A glutamate projects from a helix in the middle of this binding site, offering a negative charge among glutamines and hydrophobic side chains. It belongs to the target, a MerR family DNA-binding transcriptional regulator from Bacillaceae, and the binder is a 124-residue nanobody. Every structure and binding effect described here is predicted by computation, not measured.

Target sequence: MRIGEFIQVVHSTKDTVRHYEELGLIVPKRDSSYRSYQQKDVQDFQAIKEMQSLGLTLKEVQTFFEMKRTNGCGSDQLLQGVKLKLEKKRLEIQEQEKELKNKRLQVEGLISSLDRL

Starting binder: QVQLQESGGGLVQTGGSLRLSCKASGRTEGIFSNAWSRQAPGKQREFVASIMVFNGDTYYSGSVKGRFTVSRDNAKETVYLQMNDLKPEDSAVYYCAATAFVASGGGFEFETYWGRGTQVTVSS

In silico complex, binder last:
């Protein structure tokens, strides 16, 4: 697919996609005179967004893609920083699970109270 | 490490419907995205639809948007593709994919796993 369809599929913008290309995070195939975006490019875009939603910076996302290209060779300091951010995100998610459970129990209690009317 | 098995393919008339299923097994805990692609004879494999596991966001190619619906049952680790208003140009082998974060020796990477495919044939 060409850039116009790709940005609609991934719900993004041309500027964002081109920025990811400049950073080497998206590497579309060349089909004669234009860039051809394929399933791999959708998957790479999704990986970038998933990592950012977990609290990683774009530089840290580049670290993962560079390790993939270099068969695991990367900066130990960047990897430790990524690990610490993922641990923090895990703790935040655990707290949200606890809050949601408590809200669910409150709703269930209200439903039970109404059933007694 | 992830095995994928598609089912639900077959022969259907133009305007008909099919529902494809894809069950994931093995080490599935790192999967963050599921997808469907298809390949017709003499053509390259093309993206059809995708769903993100955690937030449920769905992505569709322009050729199937409005006709196909991707969904996931997280408890069963199964992805579905509901295909409505089928056309002869939808005839292809449909492949299921899963993309997962994979821990390796010194870090993390991500891998895409593919199923064997299921044939969908839409007759005129």
């Amino acid at each position: 697919m060409r850039i116009g369809e790709f940005i609609q599929v991934v719900h993004s913008t041309k500027d964002t996609v081109r920025h990811y290309e400049e950073l080497g995070l998206i590497v579309p195939k060349r089909d004669s005179s234009y860039r051809s975006y394929q399933q791999k490019d959708v998957q790479d875009f999704q990986a970038i967004k998933e990592m950012q939603s977990l609290g990683l910076t774009l530089k840290e996302v580049q670290t993962f893609f560079e390790m993939k290209r270099t068969n695991g060779c990367g900066s130990d300091q960047l990897l430790q920083g990524v690990k610490l951010k993922l641990e923090k995100k895990r703790l935040e998610i655990q707290e949200q699970e606890k809050e949601l459970k408590n809200k669910r129990l409150q709703v269930e209690g209200l439903i039970s109270s109404l059933d007694r009317l | 490490q992830v095995q994928l098995q598609e089912s639900g393919g077959g022969l259907v008339q133009t305007g008909g419907s099919l529902r494809l299923s894809c069950k994931a097994s093995g080490r599935t805990e790192g999967i963050f995205s599921n997808a469907w692609s298809r390949q017709a004879p003499g053509k390259q494999r093309e993206f059809v639809a995708s769903i993100m596991v955690f937030n449920g966001d769905t992505y569709y190619s322009g050729s199937v948007k409005g006709r196909f619906t991707v969904s996931r049952d997280n408890a069963k680790e199964t992805v579905y593709l509901q295909m409505n208003d089928l056309k002869p140009e939808d005839s292809a082998v449909y492949y299921c994919a899963a993309t997962a974060f994979v821990a390796s020796g010194g870090g993390f990477e991500f891998e895409t796993y593919w199923g064997r495919g299921t044939q969908v044939t839409v007759s005129s």

Numbering runs sequentially along each chain, without an antibody scheme. Initially, the binder's CDR1 and CDR2 loops gather around target Q46 and that glutamate, E50, while CDR3 covers target M51, F64 and F65. Each mutant is made from the working design, the best binder so far, and replaces it only if predicted to be better.

## Mutant 1

Suppose M to G at position 52 and T to I at position 99 are introduced. What happens to binding?

Result: It is predicted to improve, and both mutations are kept. Binder M52 lies against target Q46 and E50, which glycine hardly reaches, while I99 fits more closely against target Q43 than threonine does. Binder F54 and N55 gain backbone hydrogen bonds to target E50, although T112 loses its bond to target Q43. Removing bulk may let CDR2 settle closer, but neither mutation is tested alone.

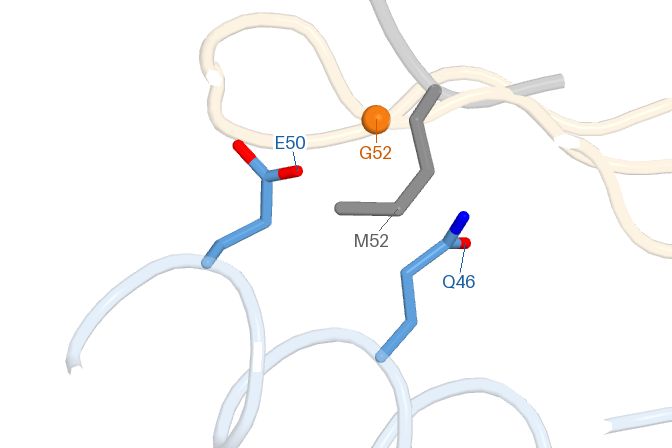
M to G at position 52 beside target Q46 and E50, with the old side chain gray, the new residue orange and the target blue. These views use one predicted model apiece and draw its polar contacts as dashes; a bond that most other predictions lack is treated as absent in the text.

## Mutant 2

What is the binding consequence of G to Y at position 52?

Result: Greatly reduced predicted binding. Glycine only grazes target Q46 and E50, and with tyrosine the complex cannot be modelled reliably. The ring probably needs more room than CDR2 has here.

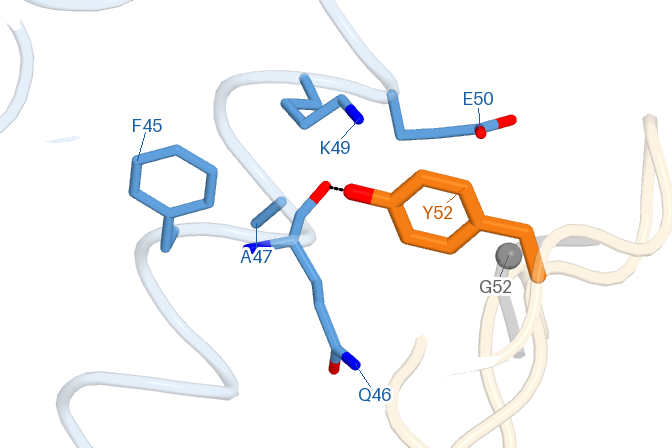
G to Y at position 52, with target Q46, E50 and their neighbours.

## Mutant 3

Where does I to E at position 99 stand against the working design?

Result: Level in predicted binding, so I99 stays. Glutamate still touches target Q43 and forms a salt bridge with target K68, but sits near the target's negative D44. Attraction and repulsion may cancel.

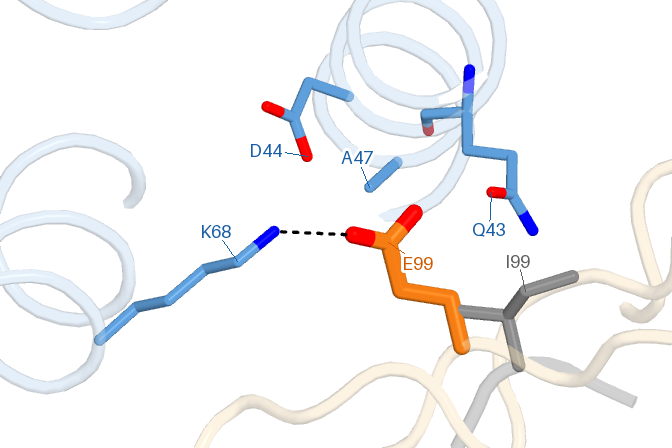
I to E at position 99, with target Q43, D44, A47 and K68.

## Mutant 4

If the binder takes N to T at position 55, how does binding respond?

Result: It is expected to strengthen, and T55 joins the working design. Threonine preserves asparagine's backbone and side-chain hydrogen bonds to target E50 and also nestles against that residue, plausibly helped by its methyl group. Elsewhere, binder W114 regains contact with target Q39, and binder S33 loses its hydrogen bond to target Q46.

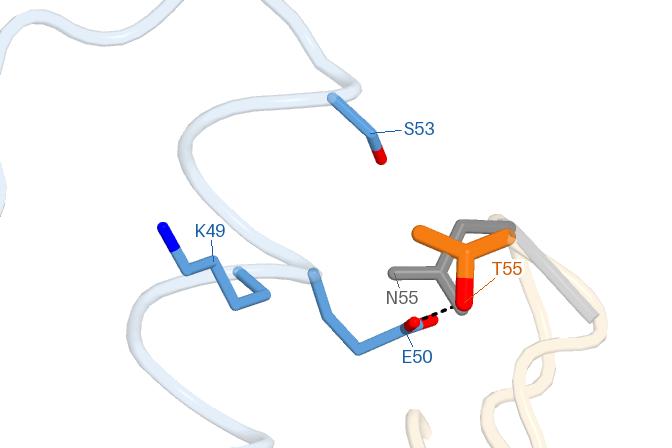
N to T at position 55, with target K49, E50 and S53.

## Mutant 5

How would you summarise the effect of G to S at position 107?

Result: Essentially unaltered predicted binding, so glycine remains. This CDR3 glycine skims target M67 and G72, whereas serine rests against target N71. That loop contact seems to add little.

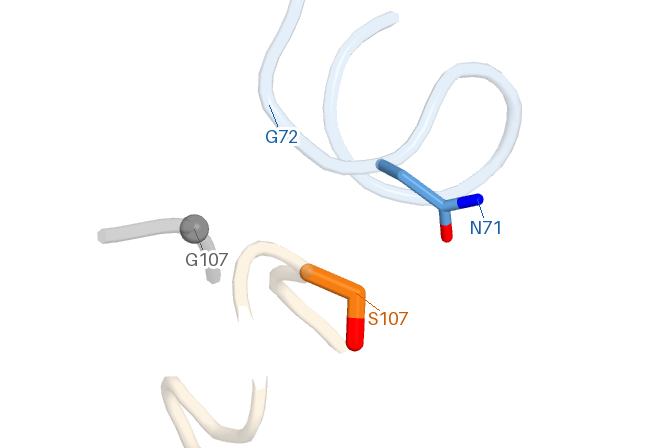
G to S at position 107 near target N71 and G72, with the old binder overlaid on the new pose.

## Mutant 6

How does a mutant with F to L at positions 32 and 108 compare with the working design?

Result: About equal in the prediction, and neither is kept. Binder L32 retains contact with target A47 and E50, and L108 with target F64. A smaller hydrophobic side chain apparently serves as well as either ring.

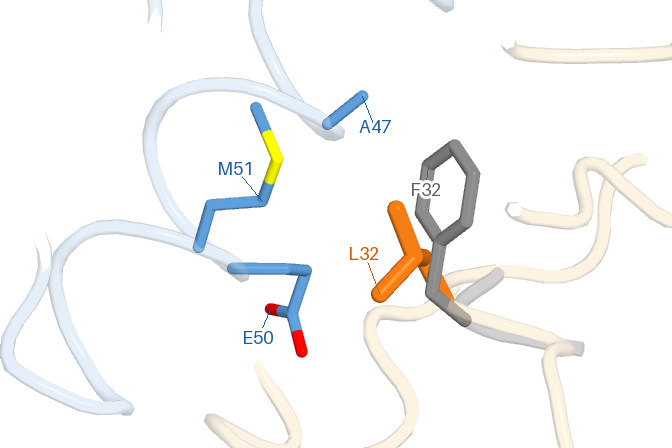
F to L at position 32, with target A47, E50 and M51.

## Mutant 7

Suppose T to S is introduced at position 55. What happens?

Result: Little change in binding is predicted, and T55 stays. Serine keeps the hydrogen bonds to target E50 but loses the snug fit against it. This cautions against crediting threonine's earlier gain to its methyl group; a short hydroxyl side chain may be what suits this spot.

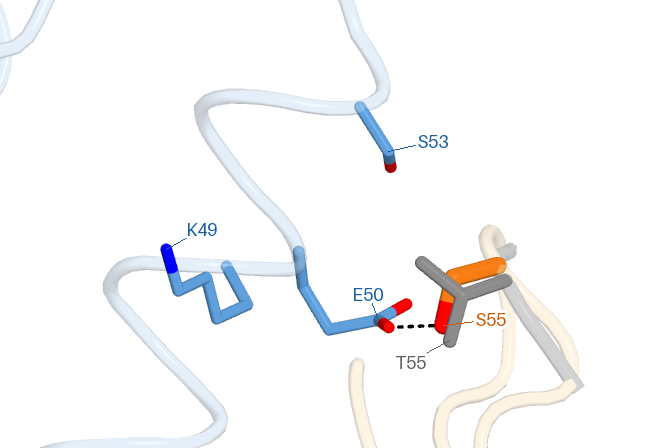
T to S at position 55, with target K49, E50 and S53.

## Mutant 8

What does G to P at position 52 mean for binding?

Result: Reduced predicted binding, so glycine stays. Proline presses on target Q46 and E50, where glycine leaves space. New hydrogen bonds appear elsewhere, but binder D57 loses its backbone bond to target Q46. Proline's bulk or rigidity may distort the loop.

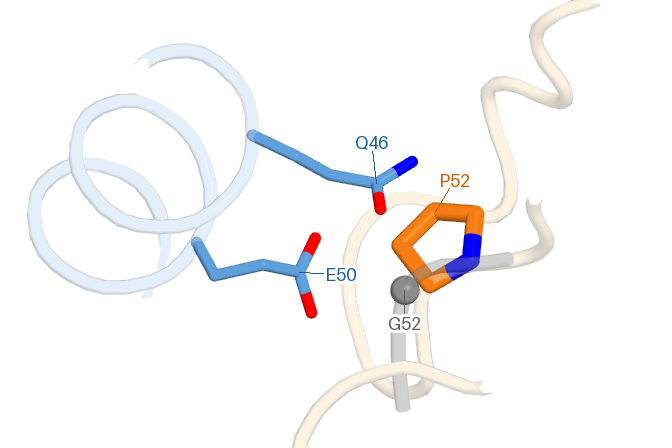
G to P at position 52, with target Q46 and E50.

## Mutant 9

Where does D to E at position 57, with F to L at position 108, rank?

Result: Level with the working design in predicted binding, and not adopted. Binder residue 57 bonds to target Q46 through its backbone, which either side chain allows. L108 gives up target F64 and only brushes target K68, at no evident cost.

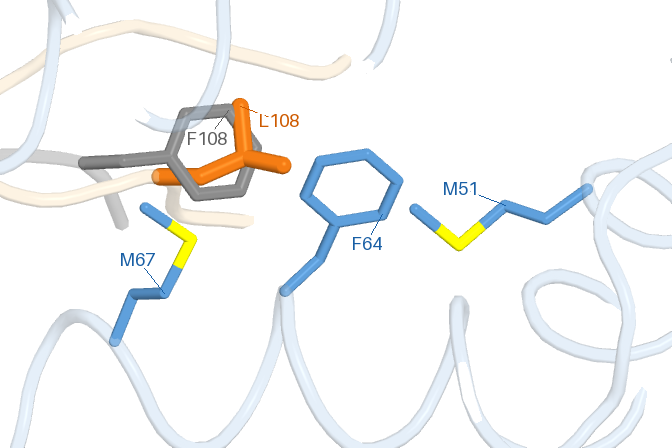
F to L at position 108, with target M51, F64 and M67.

## Mutant 10

What happens if F to M at position 108 accompanies F to E at position 110?

Result: Predicted binding hardly moves, and both phenylalanines stay. Methionine maintains contact with target F64. Glutamate, however, abandons the ring's contacts with target A47, M51, F65 and K68 and approaches the like-charged target D44. Despite some gains elsewhere, the contacts do not explain this tolerance.

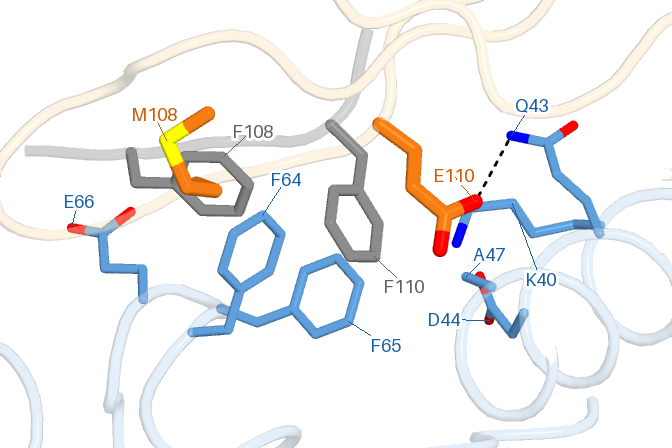
F to M at position 108 and F to E at position 110, with target residues including D44, A47, F64 and F65.

## Mutant 11

What is the combined consequence of S to N at position 33, I to H at position 51 and F to I at position 108?

Result: Weaker predicted binding, so all are dropped. Binder N33 adds a hydrogen bond to target Q46, residue 51 still scarcely meets that glutamine, and I108 still touches target F64. These contacts leave the loss unexplained, and no single mutation can be blamed.

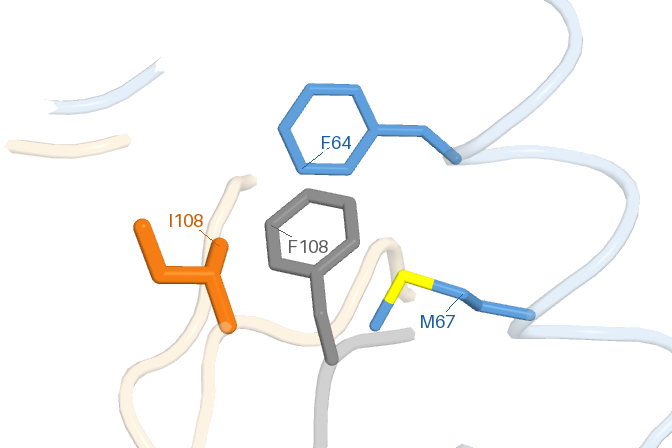
F to I at position 108, with target F64 and M67.

## Mutant 12

Where does G to H at position 52 stand relative to the working design?

Result: Far behind in predicted binding. Histidine makes a hydrogen bond to target E50 that glycine lacks, but the binder shifts, and its V53 and F54 lose their backbone bonds to that glutamate. As with tyrosine and proline, crowding is a likely cause.

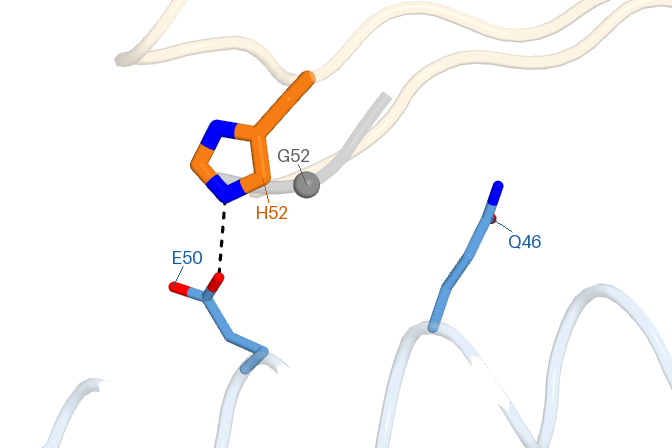
G to H at position 52, with target Q46 and E50.

## Mutant 13

Suppose F to L at position 32 is made alone. How does binding respond?

Result: Almost no change is predicted, so F32 stays. Leucine keeps the contacts with target A47 and E50 and adds target M51, while binder F110 parts from target K68. Either hydrophobic residue seems adequate.

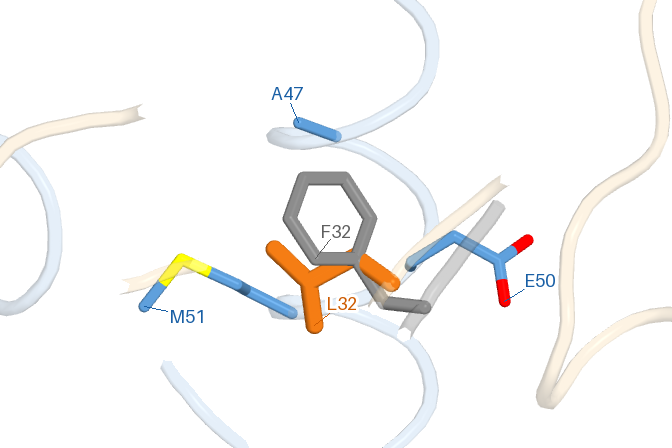
F to L at position 32, with target A47, E50 and M51.

## Mutant 14

How would you sum up Y to L at position 59?

Result: Similar predicted binding, and tyrosine is retained. Its ring spans target V9, V10, H11, V42, F45 and Q46, whereas leucine reaches only V10, H11 and Q46. That central part of the patch may be enough.

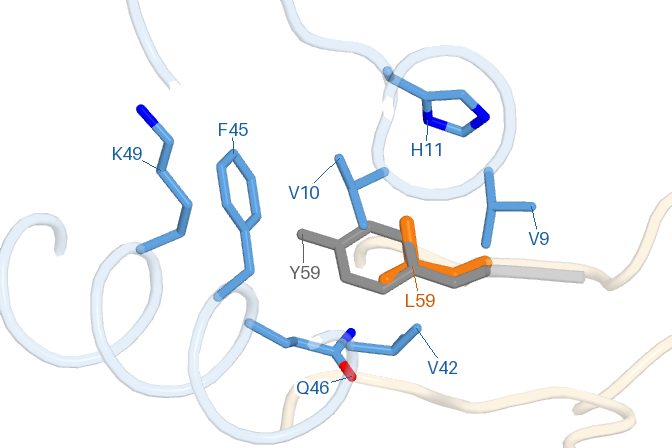
Y to L at position 59, with target residues including V9, V10, H11, V42, F45 and Q46.

## Mutant 15

Where do F to L at position 32, A to S at position 97 and T to D at position 112 together place the binder?

Result: Ahead of the working design in predicted binding, and all are carried forward. Serine hydrogen-bonds to target Q43, where alanine has no lasting contact. Threonine only grazes that glutamine, but aspartate forms a salt bridge with target K68, despite lying near target D44. Leucine trades target A47 for M51. Since leucine alone changes little, the new polar contacts are the likelier explanation, though their contributions cannot be separated.

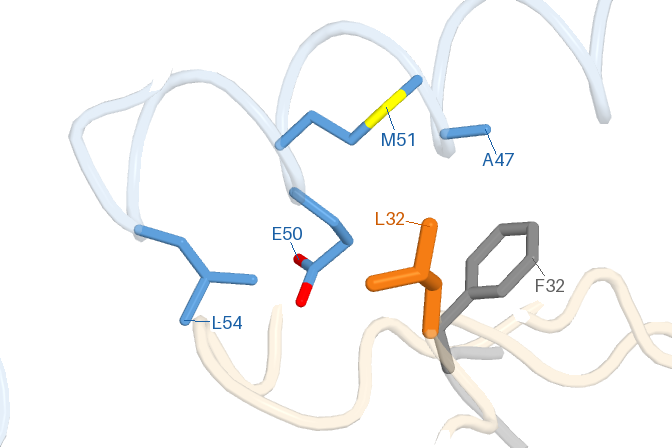
F to L at position 32, with target A47, E50, M51 and L54.

## Mutant 16

What happens with L to F at position 32 and Y to F at position 59?

Result: Binding is expected to stay much the same, and neither is kept. Binder residue 32 still meets target E50 and M51, and F59 covers the same patch as tyrosine, suggesting that the hydroxyl is dispensable.

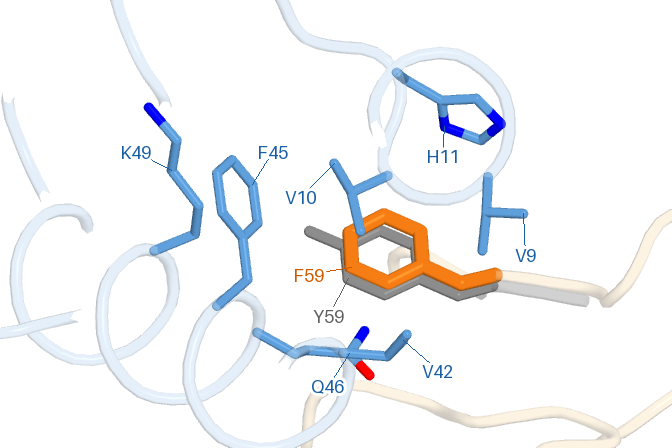
Y to F at position 59, with target residues including V9, V10, H11, V42, F45 and Q46.

## Mutant 17

What is the consequence of F to W at position 101 with D to K at position 112?

Result: Greatly reduced predicted binding, so both are discarded. Tryptophan keeps the contacts with target M51 and F64 and adds target L56. Lysine hydrogen-bonds to target Q43, but the salt bridge to target K68 disappears. The charge reversal, the larger ring or both could be responsible.

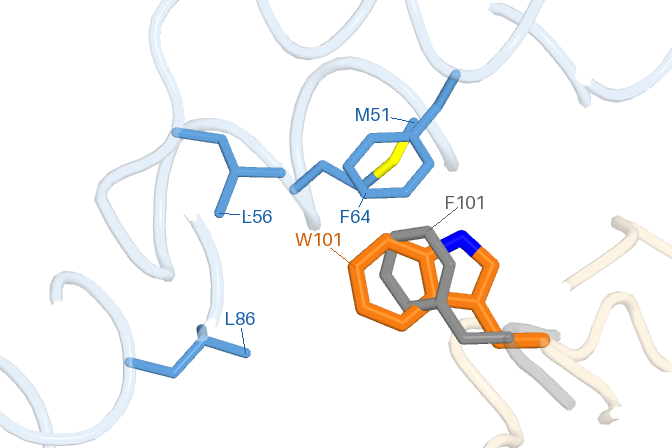
F to W at position 101, with target M51, L56, F64 and L86.

## What the target wants

The best design is mutant 15, with a confidently modelled interface and far better predicted binding than the start. It differs from the start by L32, G52, T55, S97, I99 and D112.

Final binder: QVQLQESGGGLVQTGGSLRLSCKASGRTEGILSNAWSRQAPGKQREFVASIGVFTGDTYYSGSVKGRFTVSRDNAKETVYLQMNDLKPEDSAVYYCSAIAFVASGGGFEFEDYWGRGTQVTVSS

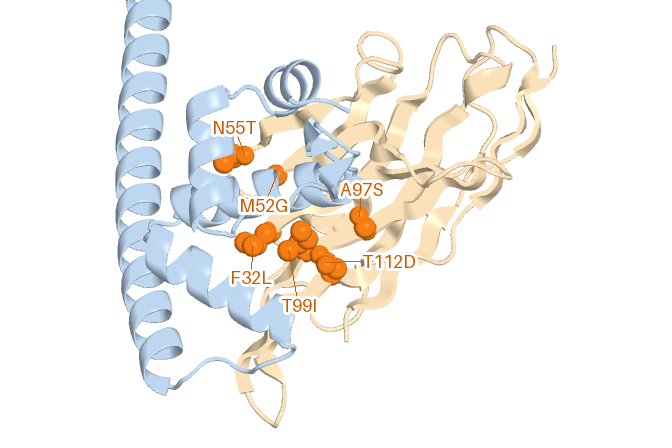
The final complex, with the target pale blue, the binder pale orange and the side chains that differ from the start as orange spheres.

The predictions favor a CDR2 whose backbone can hydrogen-bond to target E50 and Q46, with glycine at binder position 52 and threonine or serine at 55. In CDR3, they favor S97 and I99 against target Q43, together with D112 paired with target K68, although each of these arrives alongside other mutations.

Binder positions 32, 59, 101, 108 and 110 supply hydrophobic contact, with framework F47 and W114 alongside. Leucine or phenylalanine suits 32, either can replace tyrosine at 59, and 108 accepts leucine or methionine. Even glutamate is tolerated at 110 in the one pairing tried.

The predictions argue against tyrosine, histidine or proline at binder position 52, against W101 combined with K112, and against N33, H51 and I108 together. Above all, they favor leaving the binder's backbone room to reach the target's glutamate.